Side-chain changes in a nanobody against a RusA family endodeoxyribonuclease

The target was a RusA family crossover junction endodeoxyribonuclease from Bacillota: MIVTFIIEGEPHGKGRHRTTRTGHTYTPPKTVAYESKVKACYMERTIGEALQGPLKATIEAYYTIPKSRSKKVKEEMRKNLVRPTKKPDADNVSKSVLDALNGVAYKDDSSVVELIVNKYWADEGFVKVTLEEIY

The starting nanobody, numbered sequentially along its chain, was: QVQLAETGGGLVQPGGARTLSCAASESISNALLMGWYRQAPGKPRELVAEITLGGATKYGDSLKGRFTISRDNAANTVNLQMNNLAPEDTALYYCNAIFYLRGRILEYWGQGTQVTVSS

Structure prediction before any mutation:
């Protein structure tokens, strides 16, 4: 089985857990909101049972080309002659996506045995996720 | 609603070539990403090729340079040139597009065109 879905909006990385002065640990609100969005985008694409491991995950992160760049530079970015080297980092993006899908697309992201993360430019940011059962 | 129409499918002999074309009802200048997927009976749908608005391309792992995707902005189509076709390339080929319209990212699929490779 293979599932492909789109998460609209800029790629978002997983924030670290934070501790209040009273010792409580919490996840930053931006991370919670993004993970909820990832979950919703996945659930809109699928009906039925979770994927069964082992899995291959491919995450294509598209960062918005800054509007302030020259026409020549924007064209180079659209062609990916240059690639995004800005945050969030590839590993943080993959963490936010895969953690959000625990208990939804699969029981645990330990089922993901192959992970590919690519960073690209686009005129409007989004993330494309492909999950594939490998036999 | 955007409509995607695939053409160019049919029967082909092993070693043959085919060009698939995907015509869009909306200007593809608004398509952030377009591509081709295929699905053989009893197999999952897999990426064949995709192309960004700026012309950057990506291909499925198993295609080994036999396939080429291109955009034709004048014809408003995305084309897939397939060379050296083999029986394992037999599948229903789907056009896919991700548009940015009215502040929303919207995904569309075509109905598919059958490519059959047999002697």
């Amino acid at each position: 089985m293979i599932v492909t879905f789109i998460i609209e909006g800029e790629p978002h990385g997983k924030g670290r857990h934070r501790t209040t002065r009273t010792g409580h640990t919490y996840t930053p609100p931006k991370t919670v909101a993004y993970e909820s969005k990832v979950k919703a985008c996945y659930m809109e694409r699928t009906i039925g049972e979770a994927l069964q491991g082992p899995l291959k995950a491919t995450i294509e992160a598209y960062y918005t080309i800054p509007k302030s760049r020259s026409k020549k530079v924007k064209e180079e970015m659209r062609k990916n002659l240059v690639r995004p080297t800005k945050k969030p980092d590839a590993d943080n993006v993959s963490k936010s996506v895969l953690d959000a899908l625990n208990g939804v697309a699969y029981k645990d992201d330990s089922s993901v045995v192959e992970l590919i993360v690519n960073k690209y430019w686009a005129d409007e940011g989004f993330v494309k996720v492909t999950l594939e059962e490998i036999y | 609603q955007v409509q995607l129409a695939e053409t160019g499918g049919g029967l082909v002999q092993p070693g043959g070539a085919r060009t698939l074309s995907c015509a869009a009802s909306e200007s593809i200048s608004n398509a952030l990403l377009m591509g081709w997927y295929r699905q053989a009976p009893g197999k999952p749908r897999e990426l064949v090729a995709e192309i960004t608005l700026g012309g950057a391309t990506k291909y499925g792992d198993s295609l080994k340079g036999r396939f080429t995707i291109s955009r034709d902005n004048a014809a408003n189509t995305v084309n897939l040139q397939m060379n050296n076709l083999a029986p394992e390339d037999t599948a229903l080929y789907y056009c896919n597009a991700i548009f940015y319209l009215r502040g929303r990212i919207l995904e569309y699929w075509g109905q598919g065109t059958q490519v059959t490779v047999s002697s």

All structures and outcomes were computed rather than measured, with effects on binding inferred from the modelled complexes.

Mutant 1. On a first reading of the prediction, L33->Y, K58->S and Y100->N together seemed to hurt binding badly. In the starting design, the first incumbent, L33 of CDR1 lay against the target's F126 and K128. K58 of CDR2 formed a salt bridge with the target's E60, and Y100 of CDR3 rested on the target's E124. The mutant could not be placed reliably on the target, and no single change could be blamed.

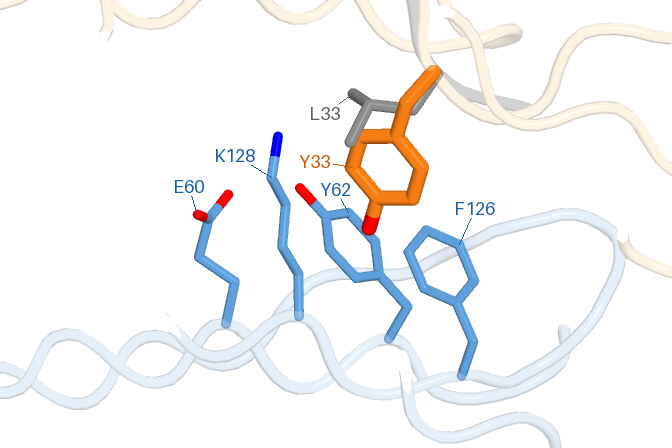
L33->Y, overlaid on the incumbent's pose near the target's E60, Y62, F126 and K128, with the old side chain gray, the new one orange and target residues blue. Throughout, dashed lines are the polar contacts of just the one model drawn; the text follows the consensus of the predictions, so the two can differ.

Mutant 2. L33->F alone likely made the nanobody a far looser binder than the incumbent. The model again found no dependable placement. Phenylalanine is hydrophobic like leucine, but larger and more rigid, so the space beside the target's F126 and K128 may have been ill suited to a ring.

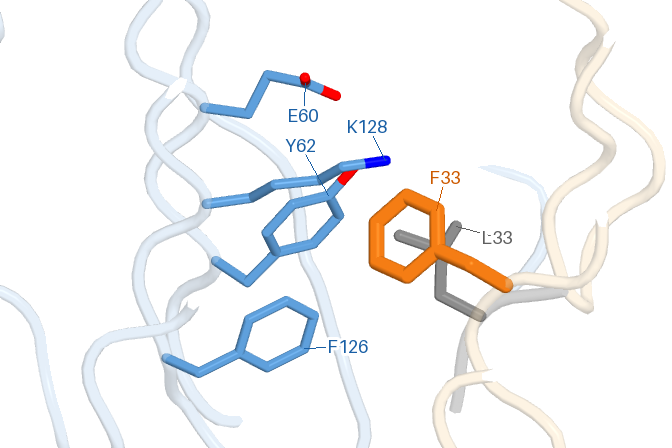
L33->F, overlaid on the incumbent's pose near the target's E60, Y62, F126 and K128.

Mutant 3. The binder was altered by T52->N in CDR2, and its predicted grip was greatly tightened. Threonine had only grazed the target's Y62, R78 and N80, whereas asparagine hydrogen-bonded to the backbone of R78. Its amide extends farther than the threonine hydroxyl, which probably brought that partner within reach. The binder's L32 also gained contact with the target's D123, and its I105 with the target's E124. This mutant became the incumbent.

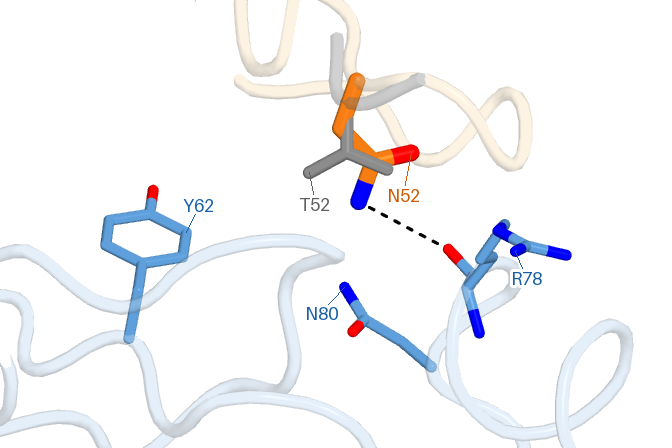
T52->N beside the target's Y62, R78 and N80.

Mutant 4. According to the model, L33->F, now in the presence of N52, probably impaired recognition severely. Leucine had been only lightly in touch with the target's Y62, F126 and K128. Phenylalanine settled against Y62 and F126, but the binder's L32 lost the target's D123 and its I105 lost the target's E124. The ring seemed to gain local packing by displacing its neighbours, and the incumbent stood.

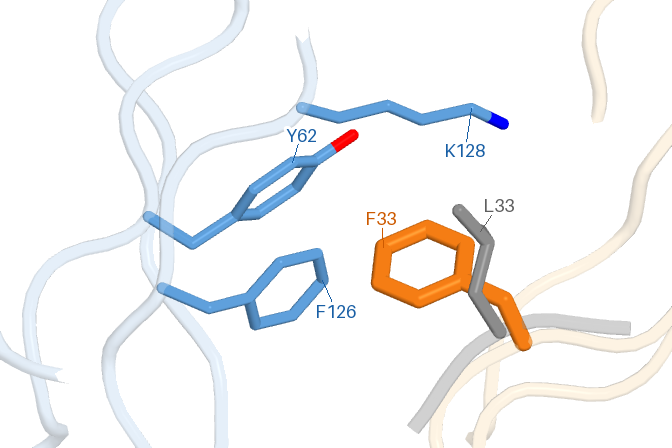
L33->F beside the target's Y62, F126 and K128.

Mutant 5. The net result of L32->P in CDR1 was much poorer predicted binding. Leucine had spanned the target's D123, E124 and F126, while proline reached only F126. The binder's L33 gained contact with the target's Y62, but its P44 and I105 parted from the target's I2 and E124, respectively. Proline's short reach and constrained backbone plausibly accounted for the loss, and L32 was retained.

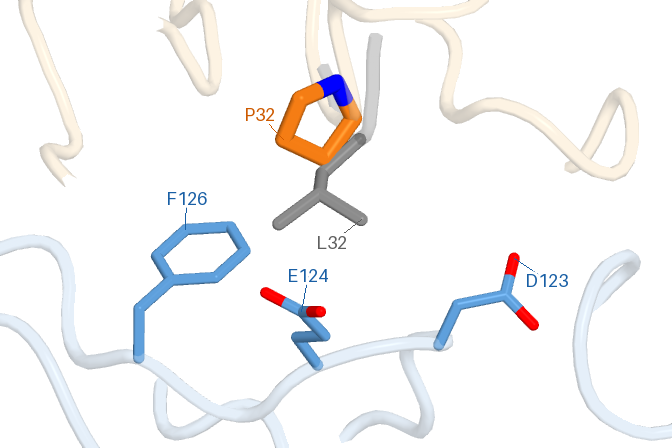
L32->P beside the target's D123, E124 and F126.

Mutant 6. At a glance, L33->F, N52->G and L53->W seemed to damage modelled binding heavily, and no trustworthy complex emerged. Glycine removed the amide that had bonded to the backbone of the target's R78. Tryptophan added bulk where the binder's L53, in CDR2, had merely brushed the target's R78 and D123. Since L33->F was already costly alone, the other changes could not be judged.

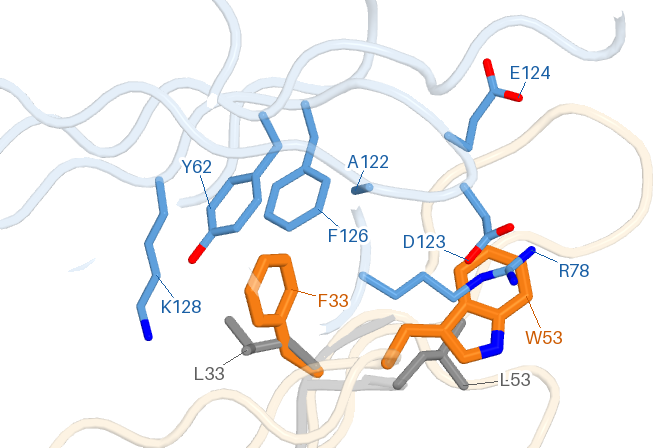
L53->W and L33->F, overlaid on the incumbent's pose near the target's Y62, R78, D123, F126 and K128.

Mutant 7. I105->Q in CDR3 was expected to leave the binder far looser than the incumbent. Isoleucine had nestled against the target's E8, E124 and F126, while the mutant's position on the target was uncertain. Despite the glutamates, this site apparently preferred a nonpolar side chain, which could cover their aliphatic stems and the aromatic ring.

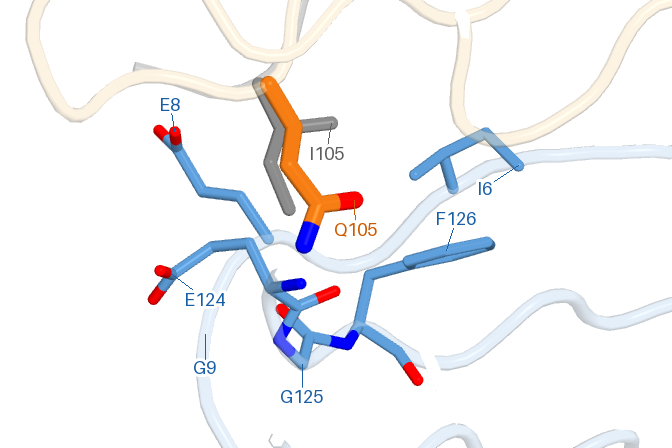
I105->Q, overlaid on the incumbent's pose near the target's E8, E124 and F126.

Mutant 8. The binder received Y100->S, and its computed grip was tightened. Tyrosine had leaned on the target's E124, whereas serine formed a hydrogen bond with it. A small hydroxyl donor probably suited this acidic loop residue better than a large ring did. The binder's E107 also came to rest on the target's I6. The mutant became the incumbent, carrying N52 and S100.

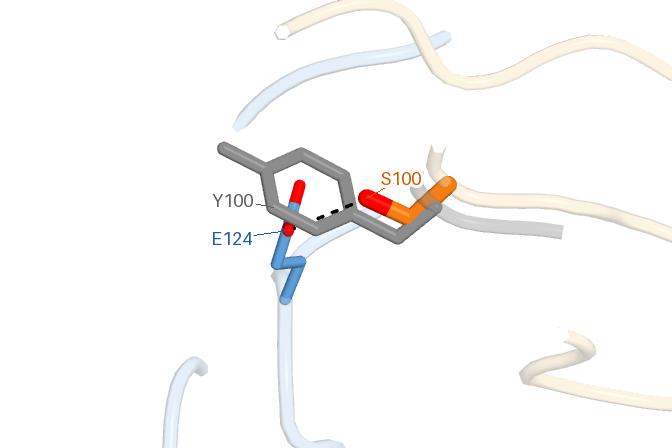
Y100->S beside the target's E124.

Mutant 9. In the model, K58->H probably impaired recognition. Lysine's salt bridge with the target's E60 vanished, and histidine found no lasting partner. Being shorter and mostly uncharged at neutral pH, histidine was presumably a poor substitute opposite a carboxylate. K58 was retained.

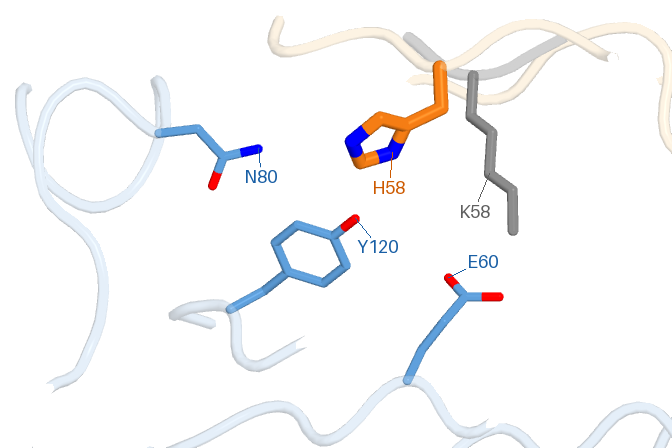
K58->H beside the target's E60, N80 and Y120.

Mutant 10. The verdict on I105->P was poorer predicted binding. Proline still lay against the target's E8, E124 and F126, but isoleucine's backbone hydrogen bond to E8 was gone. Proline has no backbone NH to donate, which was a likely cause. The binder's L53 also shifted from the target's D123 to its R78. The incumbent stood.

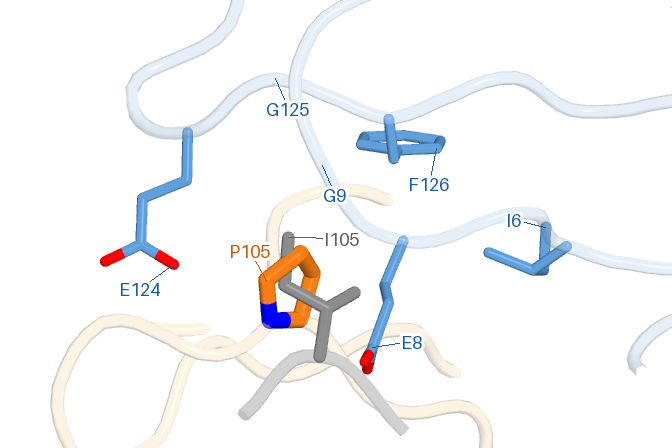
I105->P beside the target's E8, E124 and F126.

Mutant 11. On brief inspection, E50->Y in CDR2 seemed neutral for predicted binding. Glutamate had formed a salt bridge with the target's K128 while sitting close to the like charge of the target's E60. Tyrosine gave up both the attraction and the repulsion, and hydrogen-bonded to the target's E60 and Y62. These effects appeared to balance, and E50 stayed.

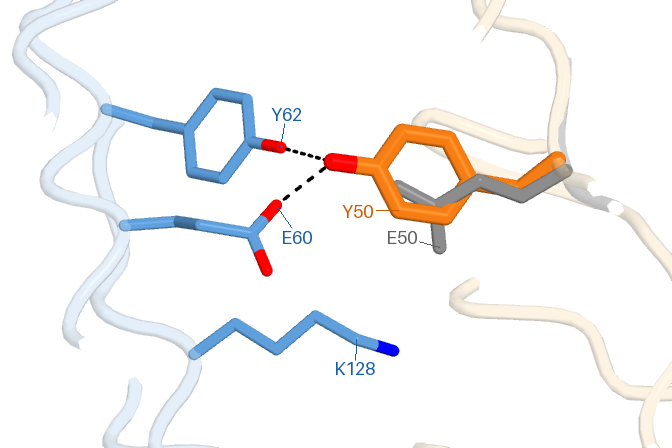
E50->Y beside the target's E60, Y62 and K128.

Mutant 12. L32->Y, A56->K and R104->N likely made a much looser binder than the incumbent, by the model's estimate. Position 32 traded the target's F126 for contact with its A122 and hydrogen bonds to its D123. In CDR2, A56 had fitted against the target's K79 and N80, whereas lysine approached the like-charged target residue R83. In CDR3, R104's salt bridge with the target's E8 gave way to a faint touch on its E124. The binder's N52 also lost its bond to the target's R78. Any of these might have contributed, and none of the changes was kept.

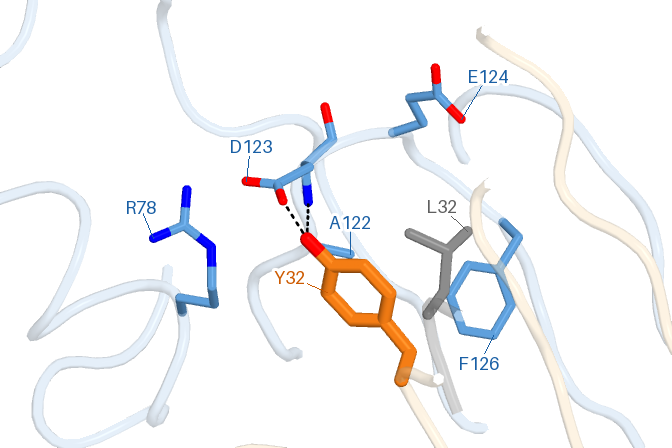
L32->Y beside the target's R78, A122, D123, E124 and F126.

Mutant 13. The binder was modified by I105->V, and its modelled grip was strengthened. Valine preserved the backbone hydrogen bond to the target's E8 and the packing against its E8 and F126, though contact with its E124 lapsed. The contacts did not explain the gain, but a smaller branched side chain may have fitted more easily. This mutant became the incumbent, adding V105 to N52 and S100.

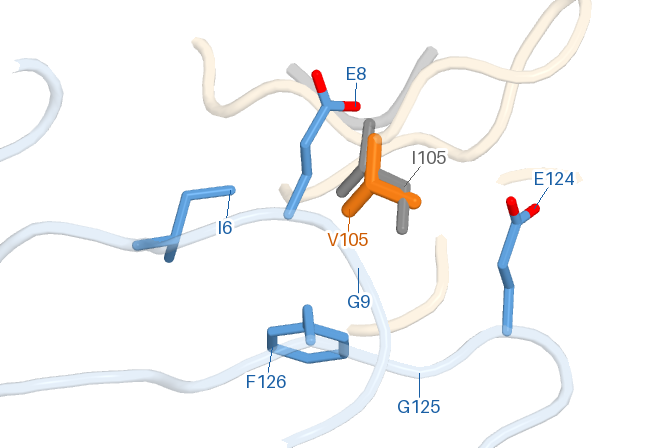
I105->V beside the target's E8, E124 and F126.

Mutant 14. By the model's account, L53->S, L106->R and E107->M together probably enhanced recognition. Serine turned leucine's packing against the target's D123 into a hydrogen bond. In CDR3, R106 only skimmed the target's I6, as leucine had. Methionine stayed on I6, a natural hydrophobic partner, but gave up glutamate's salt bridge with the target's R45. The credit could not be divided, and all three changes passed into the new incumbent.

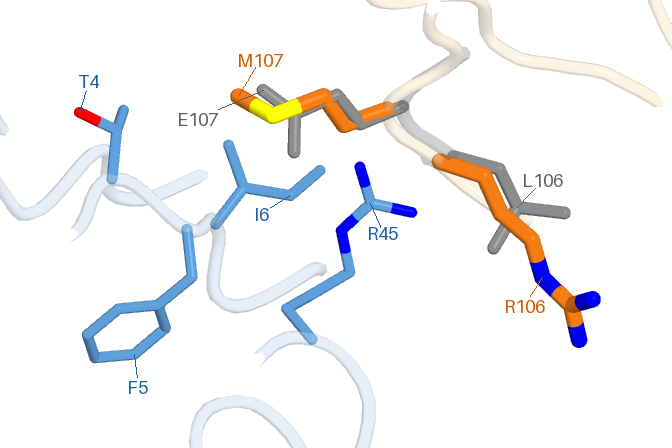
E107->M and L106->R beside the target's T4, F5, I6 and R45.

Mutant 15. The upshot of S53->E, I98->L and V105->F was far poorer computed binding. Glutamate gained a salt bridge with the target's R78 and bonded to the backbone of its D123, but put a negative charge beside that aspartate. L98 in CDR3 lay on the target's I6 and F126, as isoleucine had. F105 spread onto the target's I6 and G125 but lacked valine's backbone bond to its E8, and the binder's L32 lost the target's D123. Repulsion or crowding may have outweighed the added contacts, and the incumbent stood.

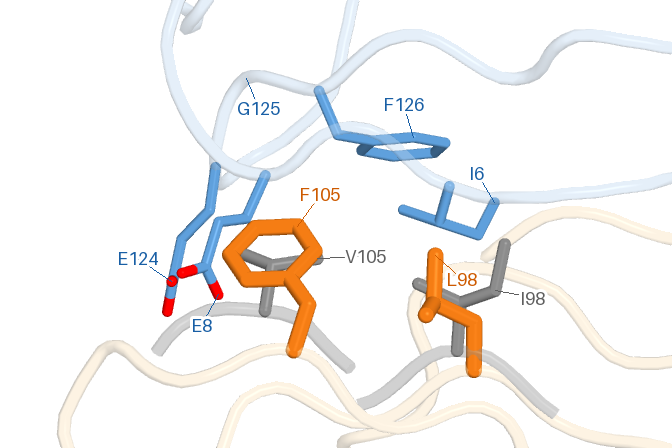
V105->F and I98->L beside the target's I6, E8, E124, G125 and F126.

Mutant 16. At first sight, R106->K seemed to leave predicted binding about the same. Both basic side chains made only glancing contact with the target's I6, which suggested a peripheral position. R106 was retained.

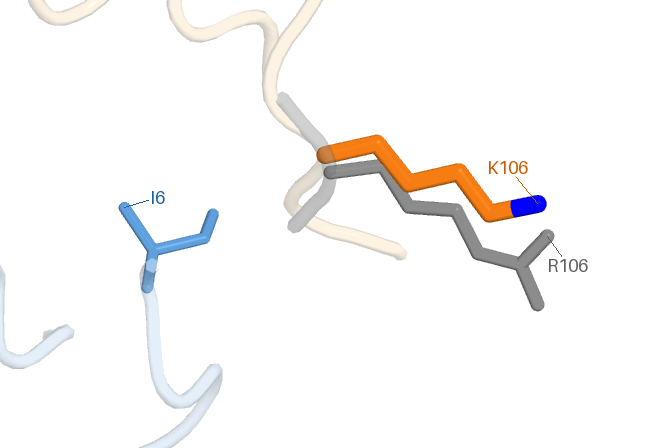
R106->K beside the target's I6.

The best design was mutant 14, which carried T52->N, L53->S, Y100->S, I105->V, L106->R and E107->M. It was predicted to bind far better than the starting nanobody, with a confidently modelled interface.

Its sequence was: QVQLAETGGGLVQPGGARTLSCAASESISNALLMGWYRQAPGKPRELVAEINSGGATKYGDSLKGRFTISRDNAANTVNLQMNNLAPEDTALYYCNAIFSLRGRVRMYWGQGTQVTVSS

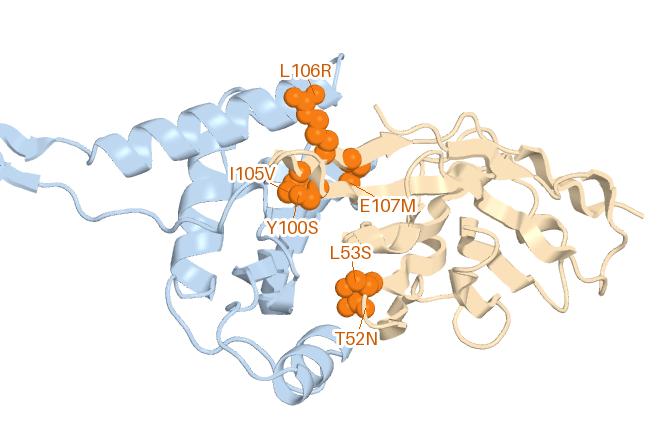
The whole final complex, with the target pale blue, the binder pale orange and the side chains that differ from the start as orange spheres.

The predictions favored aliphatic side chains around the target's F126 and I6. These were leucines at binder positions 32 and 33, and valine at 105 with its backbone bonded to the target's E8. I98 and M107 completed that patch, though neither was tested alone. Around it, the model preferred short polar groups: N52 for the backbone of the target's R78, S100 for its E124 and, less certainly, S53 for its D123. Lysine was favored at binder position 58, opposite the target's E60. Position 50 accepted glutamate or tyrosine, and 106 either arginine or lysine. The framework residues Y37 and P44 contacted the target's K128 and N-terminus, respectively, but were never varied.

The predictions argued against an aromatic ring at binder position 33, proline at 32 or 105, glutamine at 105 and histidine at 58. On the weaker evidence of combined changes, they also discouraged added bulk at 105 and like charges facing the target's D123 or R83.